Side-chain changes in a minibinder against a Uma2 family endonuclease

The target is a Uma2 family endonuclease from Paenibacillaceae, or possibly one domain of it.

Target sequence: MQGGYEVYERFEIIGGIRYDLSPSPKFVHQKIIANLYLSLHNTCHQNGEILFAPMDVHFDEDNLAQPDLLFIANEHRGILRDGFVYGAPDLCAEVLSSSTGRKDKTVKKDMFQRFGVKEYWLIDPTYRTVDQFVLVDGQYQLAATLSESDVLTSPVLTCISIDLSAIFPPENAAEA

Starting binder sequence: QFHFSLDDVVSRKFVRRDSDDVIRYKAKIRKGGLQLILPMLIRLNDGGFDVDYNKFATAQNRAAVDAVVERILQ

All structures and outcomes described here are computed predictions rather than measurements, and real binding may differ.

The first variant changes the binder by F56V and is predicted to bind far worse than its parent, the starting design. F56 lies in a binder loop and rests against the target's L142. With valine there, the prediction no longer places the binder reliably, so no new contacts can be described. The shorter side chain may fail to supply a hydrophobic contact on which this particular parent depends. The change is dropped.

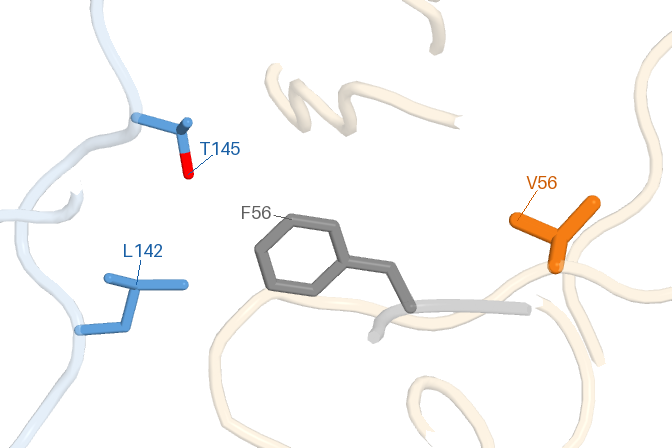
The binder's F56V, overlaid on the parent's pose near target L142 and T145, with the old side chain in gray, the new one in orange and target residues in blue. Here and below, any dashes link polar atoms that lie close in one sampled model; some don't hold up in repeat predictions, and the text doesn't count them.

M40R, in the binder's third strand, comes out far behind in the prediction. The parent's methionine only grazes target Y127, and the variant has no well-defined position on the target. So slight a contact does not explain so large a loss, although a long, charged side chain may be hard to accommodate here. Methionine stays.

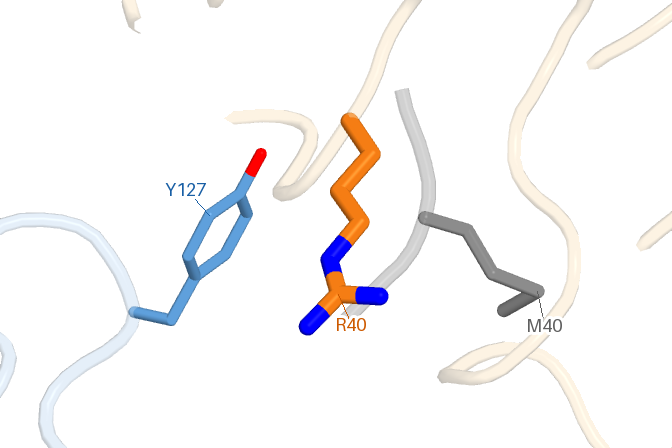
The binder's M40R beside target Y127.

Together, K28R in the second strand and L36K in the third are predicted to impair binding severely. In the parent, K28 forms a hydrogen bond with target S149 and a salt bridge with target D150, while L36 lies against target L142. The variant's binding mode is uncertain. Arginine preserves the charge at 28 but alters its geometry, and lysine at 36 brings a charge to a hydrophobic contact. Either could be responsible, and neither is kept.

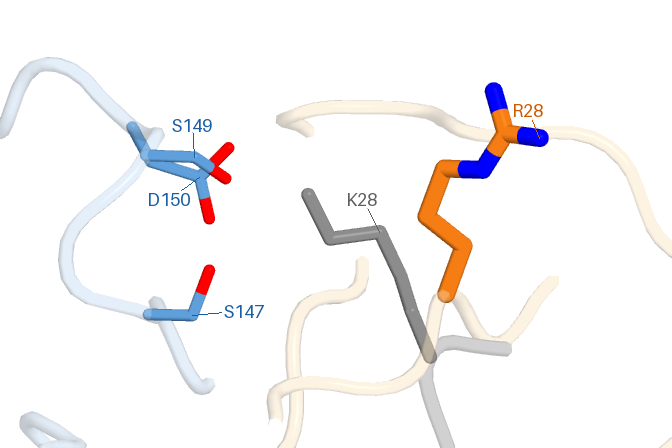
The binder's K28R, overlaid on the parent's pose, with target S147, S149 and D150.

The next variant pairs R24Y with L36S and is predicted to bind much worse. R24, in the binder's second strand, both lies against target Y127 and hydrogen bonds to it. A rigid tyrosine may be unable to do both jobs, while serine at 36 offers little nonpolar surface to target L142. No dependable complex emerges, and the two effects cannot be separated. The starting design remains the parent.

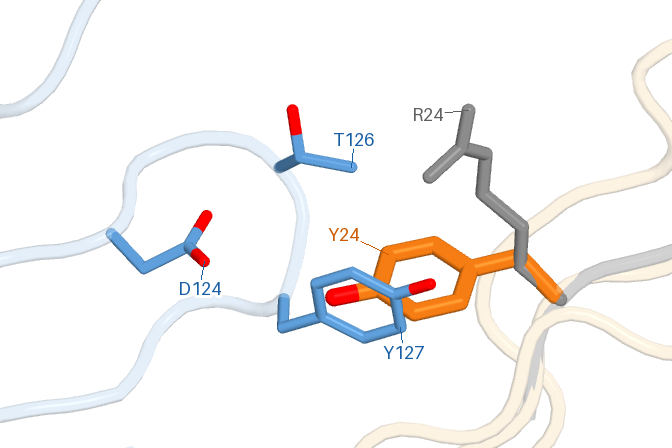
The binder's R24Y, overlaid on the parent's pose, with target D124, T126 and Y127.

P39K, in the third strand, is predicted to improve binding greatly. The proline sits against target Y127, and lysine preserves that contact while adding a salt bridge to target D124. Lysine suits such a site because its hydrocarbon stem can lie along a ring while its charged tip reaches a carboxylate. Removing proline may also let the strand adopt a more regular backbone. A salt bridge between binder K55 and target D131 disappears, evidently an affordable loss. This variant becomes the parent.

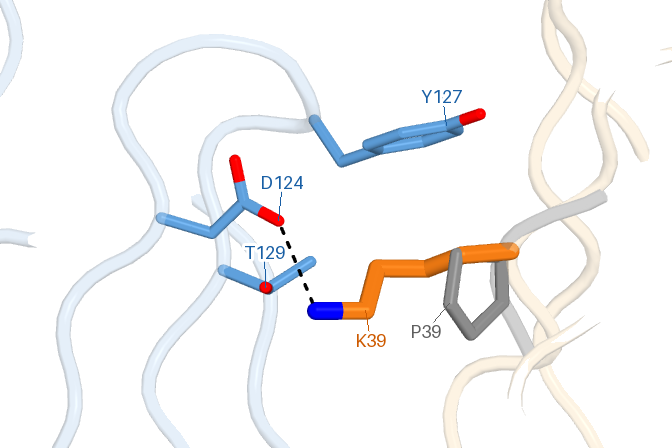
The binder's P39K with target D124, Y127 and T129.

On this new parent, K13H with M40Y comes out far behind in the prediction. K13, in the binder's first strand, forms salt bridges with target E148 and E171, and the backbone of binder M40 now hydrogen bonds to target Y127. The variant cannot be placed with confidence. Histidine, shorter and mostly uncharged, would be a poor partner for the glutamates, though the bulky tyrosine at 40 may contribute too. Both changes are discarded.

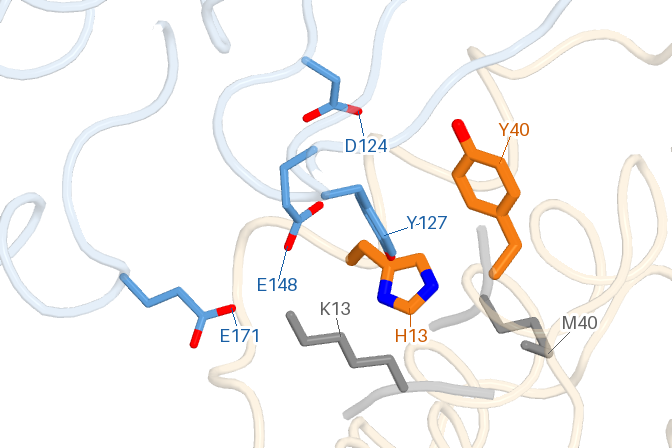
The binder's M40Y and K13H, overlaid on the parent's pose, with target D124, Y127, E148 and E171.

L36W is predicted to be harmless, with no real gain. The tryptophan leans on target T145, whereas leucine leans on target L142. Elsewhere, binder R24 loses its hydrogen bond to target Y127, and binder Q35 loses its backbone-to-backbone hydrogen bond with target T145. The broad ring may make up for these losses with its new contact. The parent retains leucine.

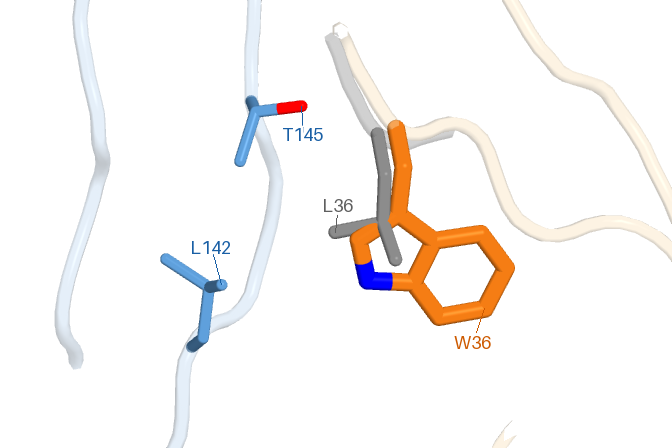
The binder's L36W with target L142 and T145.

L36Y comes out level with the parent in the prediction. Tyrosine meets target L142 just as leucine does, which suggests that this binder position accepts large side chains of different shapes if they offer a nonpolar face. The change is not carried forward.

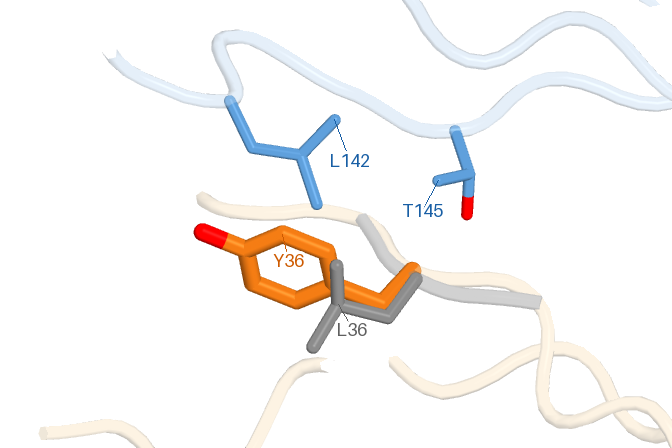
The binder's L36Y with target L142 and T145.

With K13L, the binder is predicted to bind far worse. Leucine cannot form the salt bridges that lysine makes with target E148 and E171, and the variant finds no reliable seat on the target. Because this change is made alone, it shows that a substitution at 13 is enough to cause a large loss, most likely by removing the positive charge. The same reasoning would fit the earlier variant containing K13H. Lysine stays.

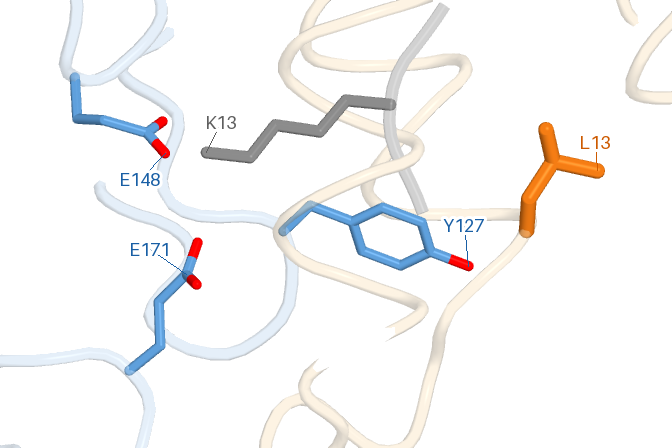
The binder's K13L, overlaid on the parent's pose, with target Y127, E148 and E171.

The combination of K26V and L36Q is predicted to be very harmful. K26, in the binder's second strand, lies against target Y127, hydrogen bonds to that residue's backbone and forms a salt bridge with target E148. Valine can make neither polar interaction, and glutamine at 36 puts an amide where leucine meets target L142. The variant's placement is too uncertain to show which change matters, and the parent stands.

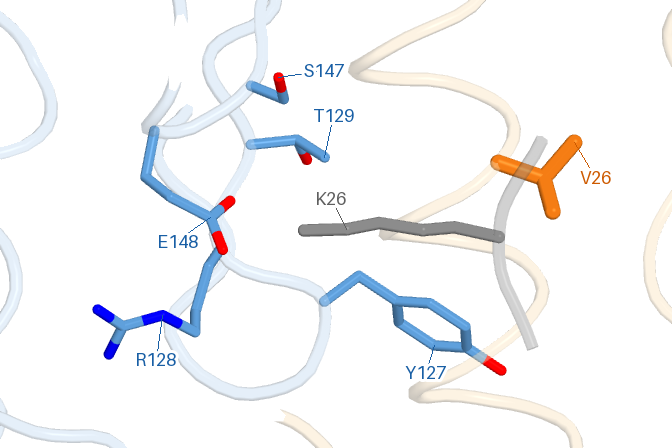
The binder's K26V, overlaid on the parent's pose, with target Y127, R128, T129, S147 and E148.

A variant carrying L34Y and K39W, both in the third strand, falls far behind in the prediction. Binder L34 only brushes target L142 and A143, whereas K39 pairs with target D124 and lies along target Y127. No trustworthy arrangement is found for the variant. Replacing the slender, charged lysine with a bulky neutral ring is the likelier cause, but L34Y cannot be excluded. Neither change is adopted.

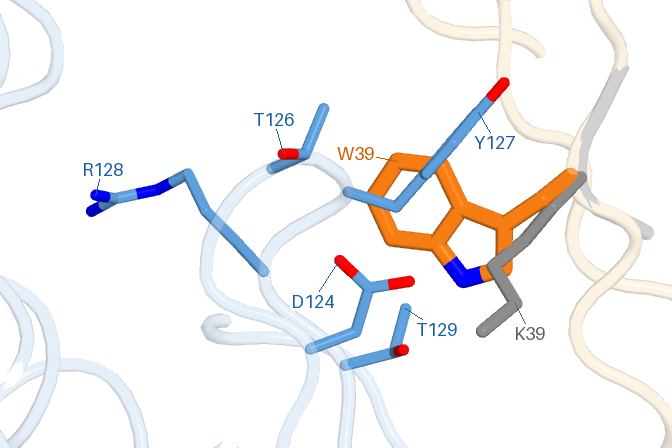
The binder's K39W, overlaid on the parent's pose, with target D124, T126, Y127, R128 and T129.

F56S is predicted to leave binding about unchanged. In this parent, the loop phenylalanine makes only marginal contact with target L142, and serine makes no lasting contact at all. Binder L36 also parts from target L142, and the backbone pairing of binder Q35 with target T145 is lost, without evident cost. The contrast with F56V may reflect the different parent: once K39 is present, the interface seems to depend less on this loop. Valine and serine also differ, however, so the comparison is imperfect. The parent is retained.

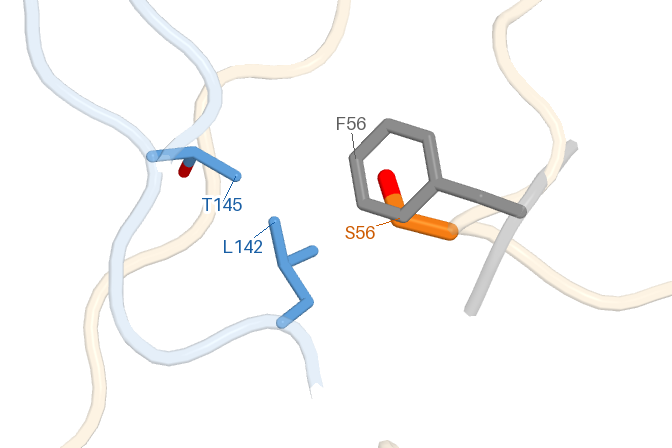
The binder's F56S with target L142 and T145.

K26V combined with L34M comes out about even in the prediction. Valine still touches target Y127 but gives up lysine's hydrogen bond and salt bridge, and M34 has no persistent partner. Other contacts shift. Binder R30 gains a salt bridge with target D150, and binder Q35 trades its backbone pairing with target T145 for another backbone hydrogen bond to that residue. Binder L36 and I37 lose touch with target L142 and T129, respectively.

The polar contacts of K26 are therefore dispensable in this setting, perhaps because the new salt bridge compensates. This casts suspicion on L36Q in the earlier pairing with K26V, without proving it harmful alone. The parent stays as it is.

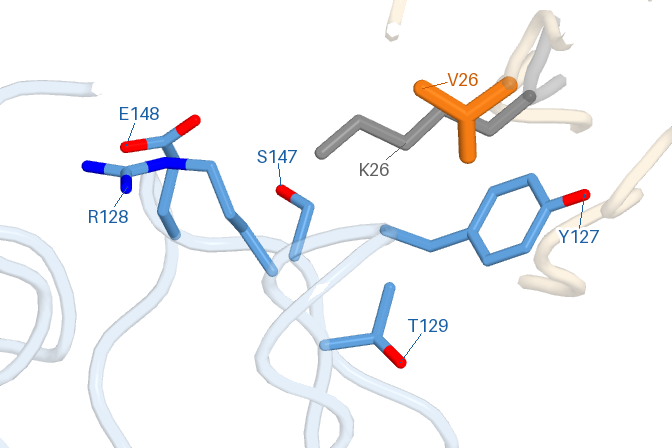
The binder's K26V with target Y127, R128, T129, S147 and E148.

K13R and V15H, both in the first strand, are together predicted to impair binding greatly. The parent's K13 pairs with target E148 and E171, and its V15 nestles against target T126 and Y127. Where the variant sits is unclear. Since arginine is also positive, keeping the charge at 13 is not sufficient here: its shape may fit poorly, or the larger, more polar histidine may spoil the contact at 15. Both changes are set aside.

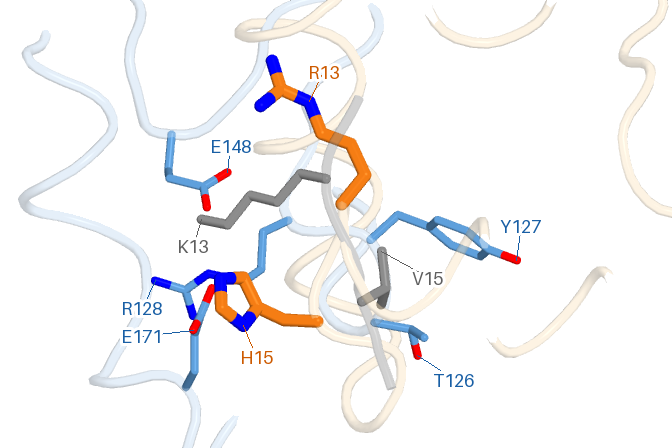
The binder's K13R and V15H, overlaid on the parent's pose, with target T126, Y127, R128, E148 and E171.

F49Y in the fourth strand, together with F56P in the loop, is predicted to be helpful. Binder position 49 has no steady contact with the target before or after, and proline at 56 gives up the phenylalanine's faint touch on target L142. Binder I37 also loses contact with target L146. These contacts do not explain the gain. Proline might stiffen the loop, or tyrosine might favor the binder's own fold, but neither change can be credited alone. Both are carried into the new parent.

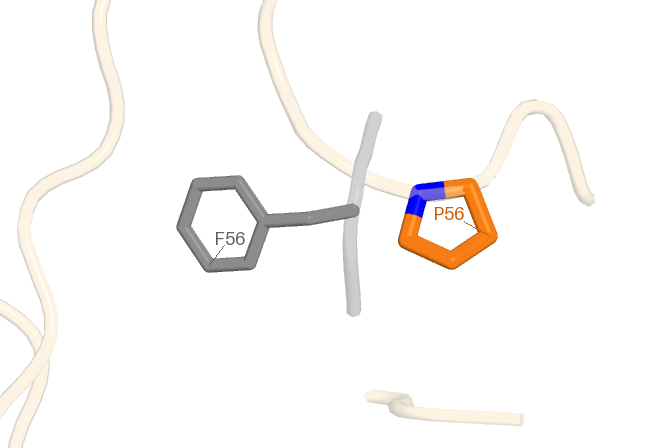
The binder's F56P, with the old binder overlaid on the new pose and no target residue near enough to be drawn.

K39H is predicted to bind far worse than this parent. Here the binder's lysine forms a salt bridge with target D124, lies against target Y127 and T129, and hydrogen bonds to T129. With histidine, the prediction settles on no convincing complex. Histidine probably lacks both the reach and the dependable charge for this site, a reading that also fits the poorer showing of proline and of the variant with tryptophan at 39. Lysine is kept.

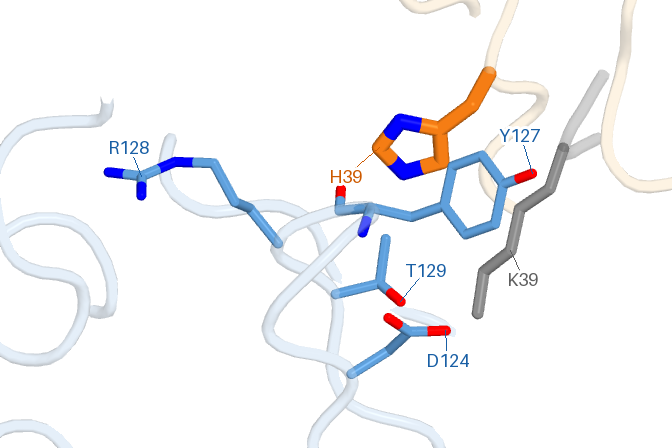
The binder's K39H with target D124, Y127, R128 and T129.

The best design overall carries P39K, F49Y and F56P. It comes out far ahead of the starting design in the prediction, and its interface is modelled with confidence.

Final binder sequence: QFHFSLDDVVSRKFVRRDSDDVIRYKAKIRKGGLQLILKMLIRLNDGGYDVDYNKPATAQNRAAVDAVVERILQ

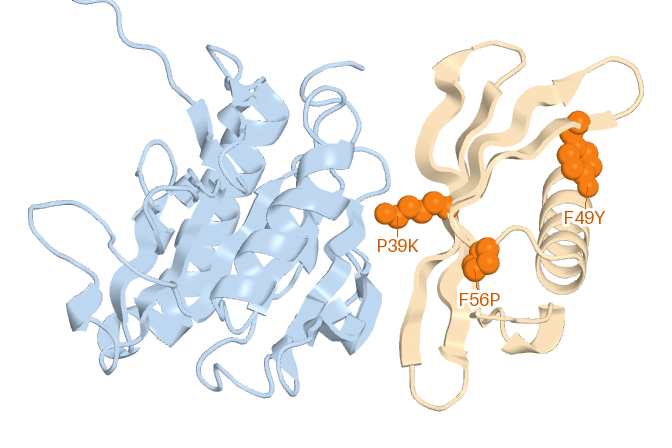
The whole final complex, with the target in pale blue, the binder in pale orange and the side chains that differ from the start as orange spheres.

Against this target, the predictions favor a binder whose strands surround target Y127 and present positive charges to the nearby acidic residues. The clearest preferences are for lysine at binder position 39, reaching target D124 and T129, and lysine at 13, facing target E148. Binder V15, R24 and K26 join K39 against Y127, and the backbone of M40 hydrogen bonds to it. Valine can stand in at 26, at least alongside L34M. Further along, binder K28 engages target S149 and D150, Q35 pairs its backbone with target T145, and I37 rests on target T129 and T145. V15, R24 and K28 are changed only in pairs, and Q35 and I37 never, so the case for keeping them is less direct.

At binder position 36, the predictions favor leucine or an aromatic side chain; lysine, serine and glutamine each appear there only in double changes that fall far behind. Once K39 is in place, position 56 need not touch the target, and proline there is favored in combination with tyrosine at 49. The predictions argue most directly against giving up the lysines at 13 and 39 for uncharged side chains, and against placing arginine at 40.